Mutating a nanobody against D-dopachrome decarboxylase

The target was D-dopachrome decarboxylase from Pectinidae.

Target sequence: MPFIMCYTNLTKDKLPDEFAKWISELVSEVLTKPMEKITTTVSTDIDMMRMGSSGPTMMVQIHSIGVFDAERNPGYTEKFIKAIHEKLEVPPNRVVLQYLPVDKVMVGNVP

Starting nanobody, numbered sequentially along the chain: QVQLVESGGGLVQAGGSLRLSCAASGFTFSKYGMHWYRQAPGKEREWVAAISSSGRFTHYADSVKGRFTISRDNAKNTVYLQMNSLKPEDTAVYYCNVGDFYSAVTGDDYWGQGTQVTVSA

Folding the sequences together gives this model.
Amino acid sequence: MPFIMCYTNLTKDKLPDEFAKWISELVSEVLTKPMEKITTTVSTDIDMMRMGSSGPTMMVQIHSIGVFDAERNPGYTEKFIKAIHEKLEVPPNRVVLQYLPVDKVMVGNVP
Amino acid sequence: QVQLVESGGGLVQAGGSLRLSCAASGFTFSKYGMHWYRQAPGKEREWVAAISSSGRFTHYADSVKGRFTISRDNAKNTVYLQMNSLKPEDTAVYYCNVGDFYSAVTGDDYWGQGTQVTVSA
């Protein structure tokens, strides 16, 4: 059950149409999780700083069950940064992934 | 009802090859990523490989990178594991699994019966 929180200082009009769908599909493919299990929030126009700069930045927090560890995470990061840079032209060093493992008993939803 | 049926295991000499298959039914196969796991006697089940629903992305455990290839045929509802350059350490029961698919009754993951792979020195 992935939960995706995207935070960016880009304005909404700078994002492609249906960006929440696009990022959900990307996470679904990279993490091998079904689209129907994904919940996504996109927050734009956020005051952000990274490496001493307020330039274009995107932070993506991904909560998910059973997919995050030291062996697999670097491969995810490579794929996410490449795809997001190509889609939004945010510099690769200003795309930030945060992986947040979740125990399935901590997720409340209809089965 | 979700069913996963692994096949293609057997006895093979070190350096040999095997191709495993997993026939899936009871869900919309093309919407789900698929995984291979393996379990050697006395050890916990370990993750081996994953493939995204479209096949666009694949992932491998370090121990099998460059030797194993995961693939899928969405028209046949089947996922494959091509295993080359096999080593005795690859000896295990191999299972396929569909990620994030749970029994509504038990809450447990769905697993098949597995297929035995034995690699002789």

All structures and binding effects described here were predicted by computation, and none was measured in an experiment.

The first mutant combined Tyr32→Lys in the binder's CDR1 loop with Ser54→Gln in CDR2, and it ranked worse than the starting design. Neither design could be placed reliably on the target, so contacts offered no explanation. The starting design remained the running best.

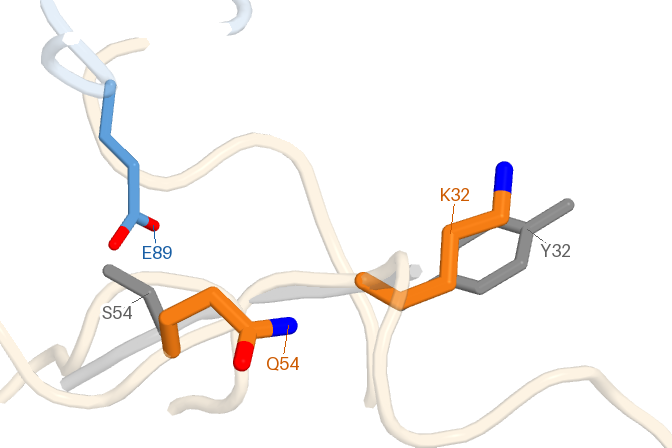
Tyr32→Lys and Ser54→Gln with target Glu89, the old binder overlaid on the new pose; old side chains are gray, new ones orange and target residues blue. Throughout, dashed lines are the polar contacts of just the one model drawn; a bond that most other predictions lack is treated as absent in the text.

Ala104→Gly in CDR3 ranked better and became the running best. The binder now had a credible position on the target, although Gly104 itself made no consistent contact. Glycine permits backbone angles that alanine disfavors, so the benefit may have come from the shape of the loop.

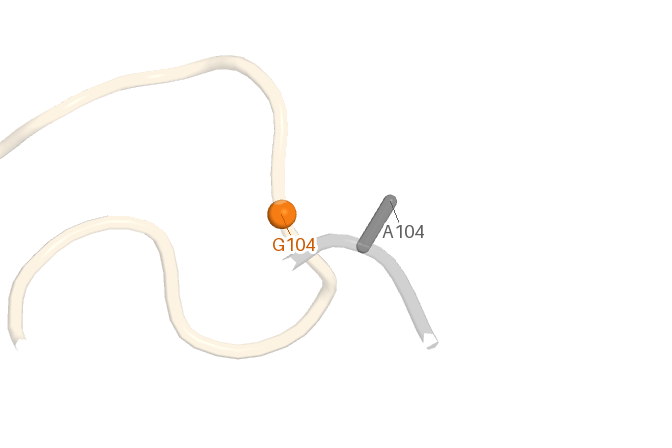
Ala104→Gly, with the old binder overlaid on the new pose and no target residue near enough to draw.

Gly33→Thr in CDR1 gave a far poorer predicted binder. Gly33 had grazed target Thr32, whereas the mutant had no dependable binding mode. Glycine has only a hydrogen for a side chain, and the branched threonine probably needed more room than the site offered.

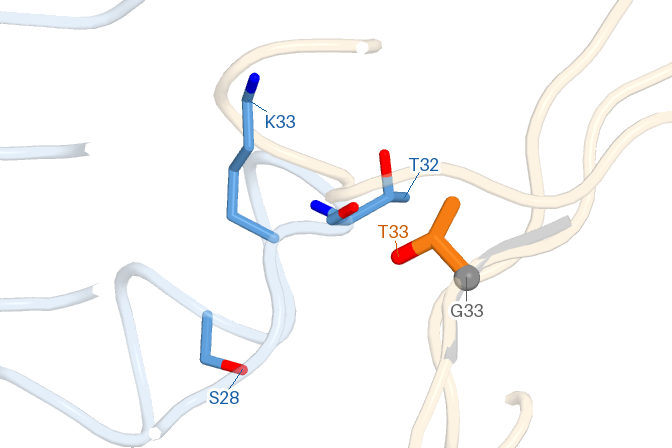
Gly33→Thr overlaid on the earlier pose, with target Ser28, Thr32 and Lys33.

With Phe57→Ile in CDR2, the design ranked lower. The phenylalanine had rested against target Leu26, Glu29, Val30 and Lys79, and without it the binder's placement became uncertain. Isoleucine is also hydrophobic, which suggested that this patch favored the breadth of an aromatic ring.

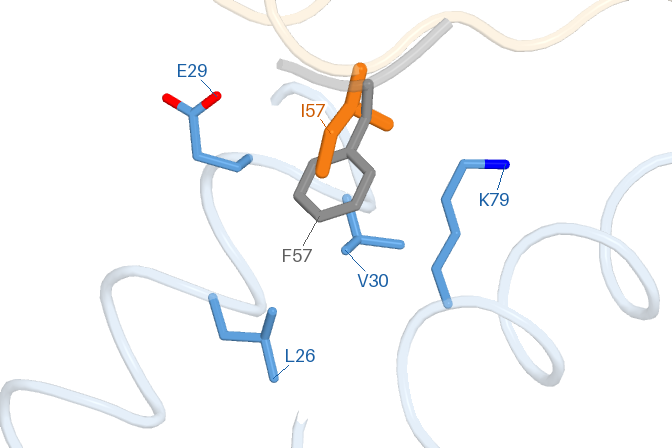
Phe57→Ile with target Leu26, Glu29, Val30 and Lys79.

Gly33→Leu was predicted to weaken binding greatly. The glycine's light contact with target Thr32 again gave way to an unresolved complex. Since polar threonine and nonpolar leucine fared alike, bulk was a likelier cause than polarity.

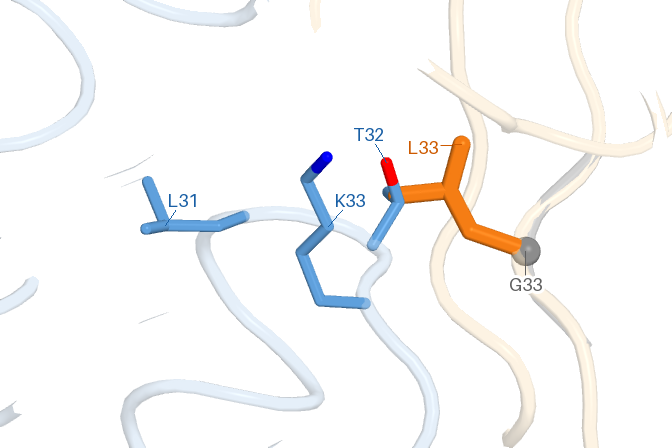
Gly33→Leu overlaid on the earlier pose, with target Leu31, Thr32 and Lys33.

Arg56→Tyr in CDR2 and Asp100→Arg in CDR3 together ranked far worse, leaving no reliable pose. Binder Arg56 had only brushed target Leu26 and Glu29, but Asp100 had formed a salt bridge with target Lys33. Replacing that attraction with two neighboring positive charges was a plausible cause, although the mutations were not tested separately.

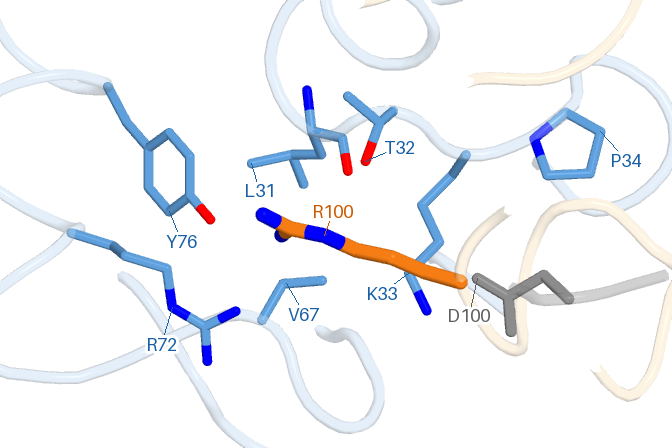
Asp100→Arg overlaid on the earlier pose, with target residues including Thr32, Lys33 and Pro34.

A mutant carrying His35→Met in CDR1 and Phe101→Asn in CDR3 underperformed in silico and could not be positioned with confidence. Binder His35 had hydrogen-bonded to target Thr32, while Phe101 had just reached target Lys37. Methionine is a poor hydrogen-bond partner, which may have mattered, but either mutation could have contributed.

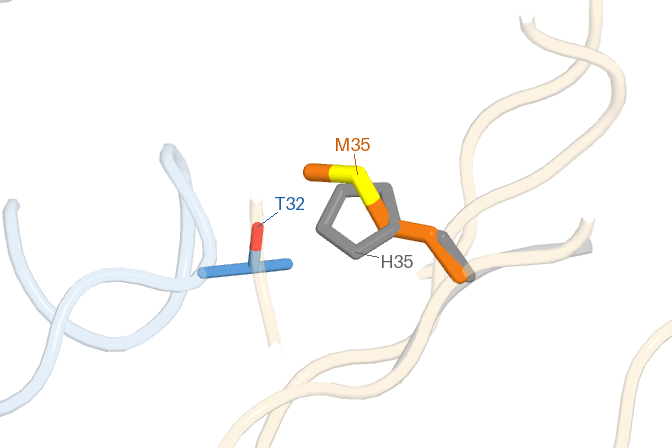
His35→Met with target Thr32.

Ser54→Asn in CDR2 ranked lower. The serine had hydrogen-bonded to target Glu29 through both its backbone and its side chain, and the mutant lacked a well-defined pose. Asparagine can also donate hydrogen bonds, but its longer side chain probably fitted this carboxylate less well than a compact hydroxyl.

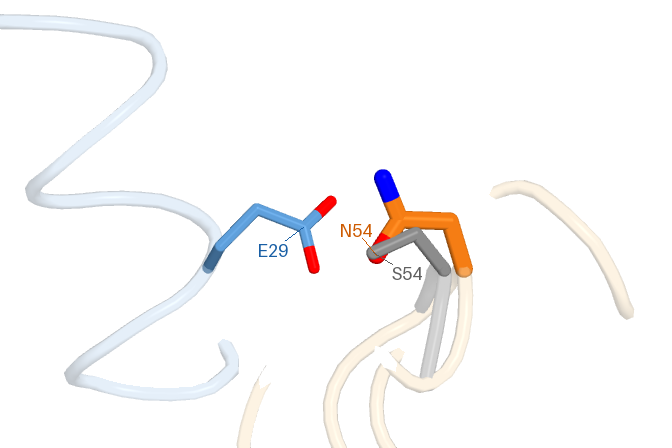
Ser54→Asn with target Glu29.

The CDR2 pair Ile51→His and Ser53→Tyr produced a much poorer predicted binder, with no trustworthy placement. Binder Ile51 had made marginal contact with target Thr32, and Ser53 had hydrogen-bonded to target Glu29. An isoleucine at position 51 usually faces the nanobody's core, where histidine could unsettle the loop, but this mutant could not distinguish that effect from one of the tyrosine.

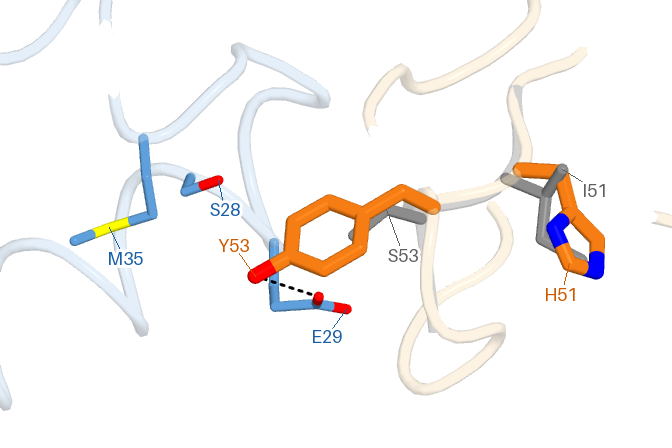
Ile51→His and Ser53→Tyr with target Ser28, Glu29 and Met35.

Tyr32→Met with Phe101→Gln ranked about the same as the running best and was not kept. Methionine preserved the tyrosine's packing against target Pro34 but lost its hydrogen bond to target Glu36. Binder residue 101 traded a faint contact with target Lys37 for one with Lys33, and the backbone of binder Thr58 gained a hydrogen bond to target Lys79. The gains and losses may have balanced.

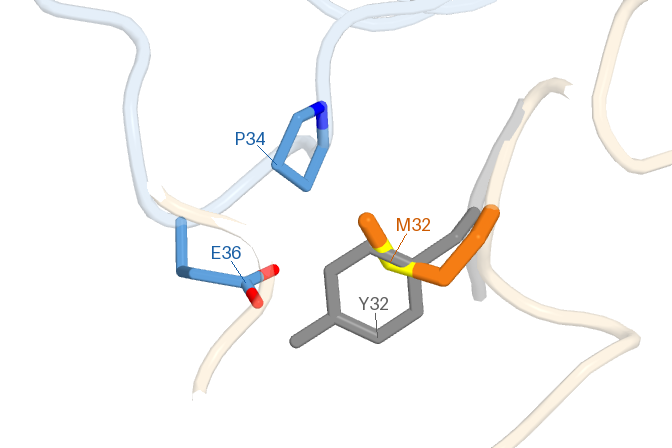
Tyr32→Met with target Pro34 and Glu36.

Lys31→Met in CDR1, paired with Ala50→Val in CDR2, ranked far lower. Binder Lys31 had been in slight contact with target Pro34, as had Ala50 with target Thr32, and the mutant found no convincing position. Ala50 lay beside the same target residue as Gly33, so valine may have crowded the same tight spot, though an effect of Lys31→Met could not be excluded.

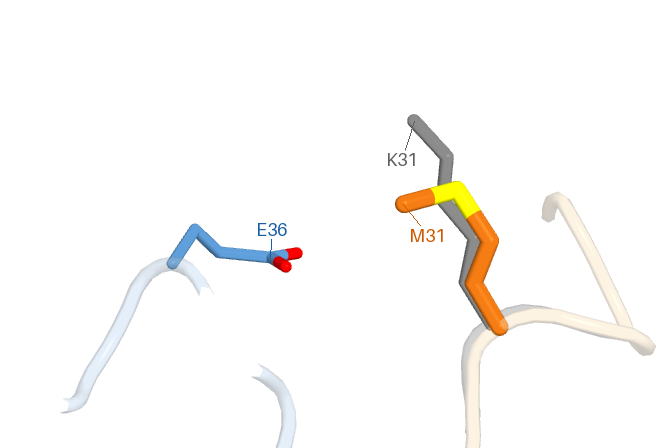
Lys31→Met overlaid on the earlier pose, with target Glu36.

Combining Tyr32→Asp with Ser53→Tyr left the ranking essentially unchanged, and neither mutation was carried forward. Binder Asp32 only skimmed target Pro34 and lacked the bond to Glu36, while Tyr53 kept a hydrogen bond to target Glu29 and also lay against it. Binder Trp47 replaced Asp62 against target Glu71, Asp100 bonded to the backbone of target Met1, and the Gly104 backbone bonded to target Lys37. Tyrosine could therefore be accommodated at position 53, which made Ile51→His the likelier problem in the earlier pair.

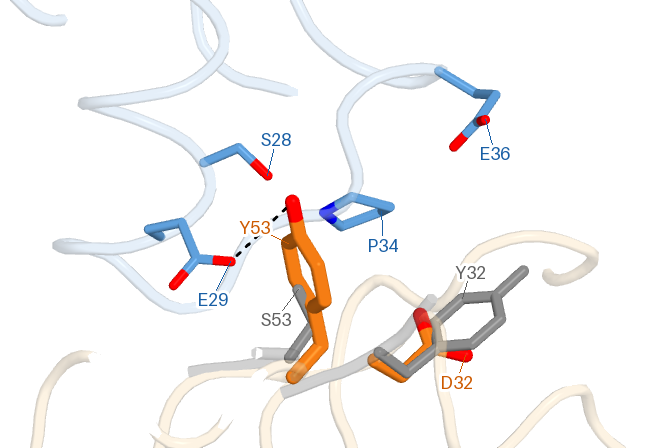
Tyr32→Asp and Ser53→Tyr with target Ser28, Glu29, Pro34 and Glu36.

Phe101→Leu and Ser103→Asp, both in CDR3, outperformed the running best in silico and were carried forward alongside Gly104. Leucine gave up the phenylalanine's glancing contact with target Lys37, and neither serine nor aspartate at binder position 103 engaged the target consistently. The contacts did not explain the gain.

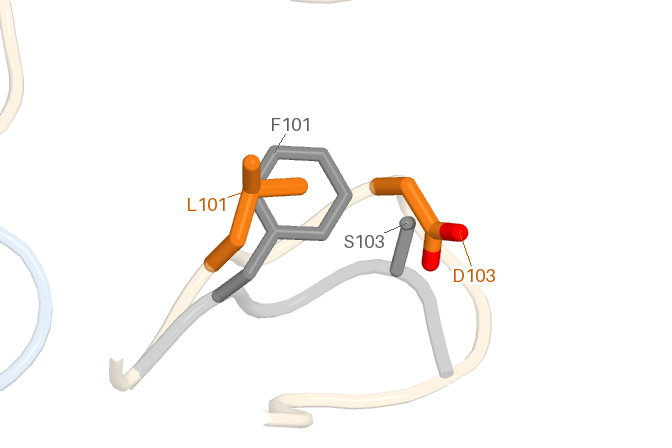
Phe101→Leu and Ser103→Asp, with no target residue near enough to draw.

Phe57→Tyr ranked about level with the new running best and was not kept. Tyrosine covered the same target residues as phenylalanine, namely Leu26, Glu29, Val30 and Lys79. Unlike isoleucine it retained the aromatic ring, and its added hydroxyl appeared to bring neither benefit nor cost.

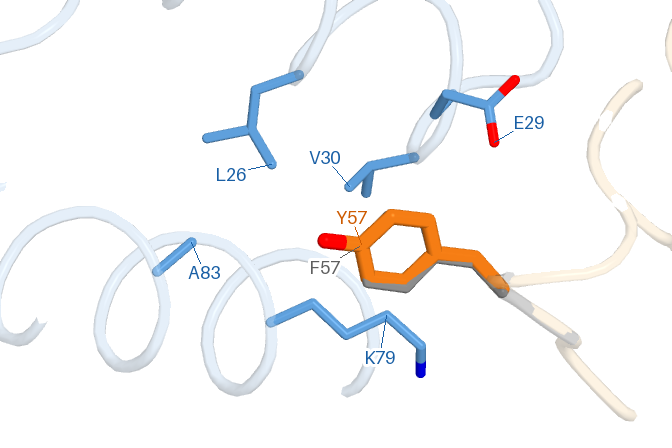
Phe57→Tyr with target Leu26, Glu29, Val30, Lys79 and Ala83.

Gly33→Ala, together with Tyr102→Phe in CDR3, was predicted to weaken binding sharply. Binder Gly33 had sat just against target Thr32 and Tyr102 had leaned on target Lys37, but the mutant could not be placed reliably. Given the results with threonine and leucine, even one methyl group at position 33 was probably too much, although the loss of the tyrosine's hydroxyl was not tested alone.

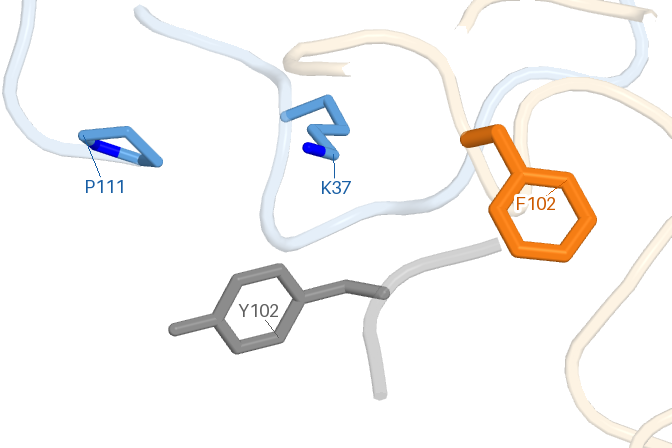
Tyr102→Phe overlaid on the earlier pose, with target Lys37 and Pro111.

Phe57→Tyr with Tyr102→Gly ranked far better and became the running best. Binder Tyr57 again kept the contacts of the phenylalanine. In CDR3, the packing of Tyr102 against target Lys37 gave way to hydrogen bonds between that lysine and the backbones of Gly102 and Gly104. Binder Val105 also gained a backbone-to-backbone hydrogen bond with target Met1 and settled against target Phe3. Because Phe57→Tyr alone had been neutral, Tyr102→Gly was the likely source of the gain. Removing the large ring probably let the loop bend closer to the target and offer its carbonyl oxygens to the lysine.

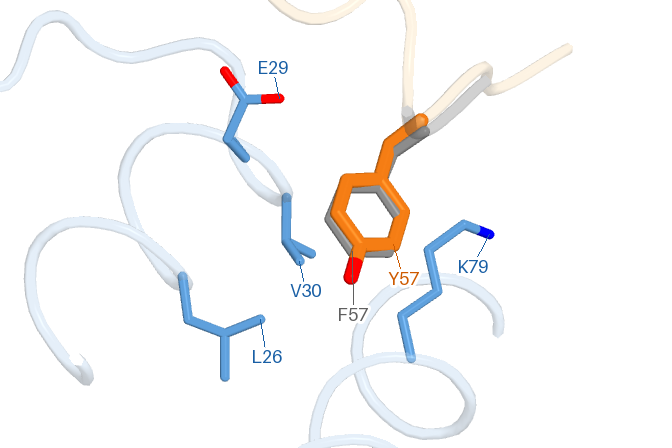
Phe57→Tyr with target Leu26, Glu29, Val30 and Lys79.

Arg56→Lys and Asp100→Leu made a far poorer predicted binder. Lysine kept the arginine's slight contact with target Glu29. Binder Asp100, however, had lain against target Lys33 and Pro34 and formed a salt bridge with the former, whereas leucine only grazed Pro34. The binder shifted, losing the backbone bonds from Gly102 and Gly104 to target Lys37 and from Val105 to target Met1. Both mutants lacking Asp100 had ranked far worse, suggesting that its salt bridge anchored CDR3, though each also altered position 56.

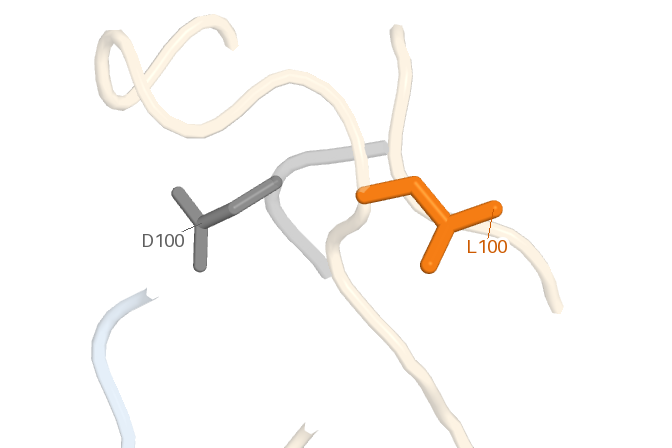
Asp100→Leu, with the old binder overlaid on the new pose and no target residue near enough to draw.

Asp108→Trp in CDR3 made no clear difference to the ranking and was not adopted. The aspartate had formed a salt bridge with target Lys104, while tryptophan found no lasting contact. This salt bridge thus seemed dispensable, perhaps because an ion pair exposed to water often contributes little.

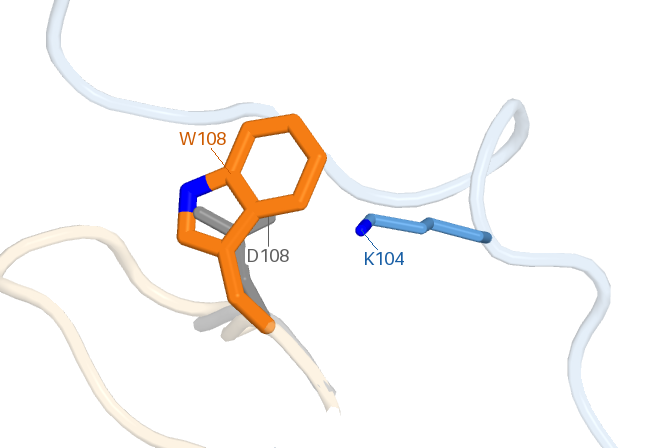
Asp108→Trp with target Lys104.

The best design overall carried Phe57→Tyr, Phe101→Leu, Tyr102→Gly, Ser103→Asp and Ala104→Gly. It ranked far higher than the starting nanobody, and its interface was predicted with moderate confidence.

Final sequence: QVQLVESGGGLVQAGGSLRLSCAASGFTFSKYGMHWYRQAPGKEREWVAAISSSGRYTHYADSVKGRFTISRDNAKNTVYLQMNSLKPEDTAVYYCNVGDLGDGVTGDDYWGQGTQVTVSA

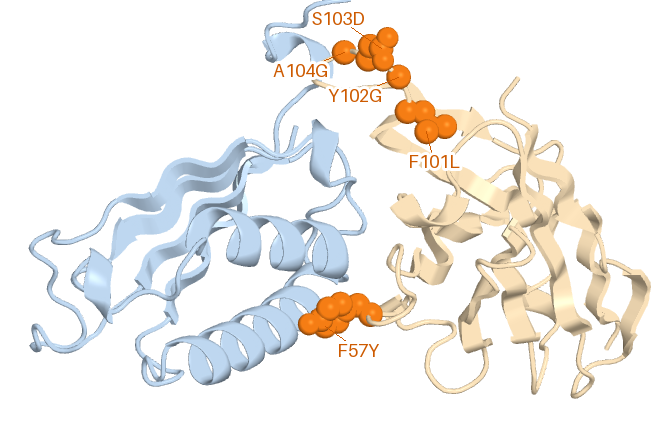
The whole final complex, with the target in pale blue, the binder in pale orange and the side chains that differ from the start as orange spheres.

Against this target, the predictions favored an aromatic ring, either phenylalanine or tyrosine, at binder position 57 to cover target Leu26, Glu29, Val30 and Lys79. They also favored hydroxyl groups around target Glu29, supplied by binder Ser52, Ser53 and Ser54, with room for tyrosine at 53. Beside target Thr32 they favored glycine at binder position 33 and, less certainly, a small residue at 50 and a hydrogen-bonding histidine at 35.

In CDR3 the predictions favored aspartate at 100 opposite target Lys33 and glycines at 102 and 104, whose backbones met target Lys37 while Val105 lay against target Met1 and Phe3. Leu101 and Asp103 were favored as a pair without an evident reason, and binder positions 32 and 108 tolerated some change. The changes to avoid, on these predictions, were added bulk at 33, isoleucine in place of the ring at 57 and a longer amide at 54, along with the loss of Asp100 or histidine at 51, both judged from paired mutations only.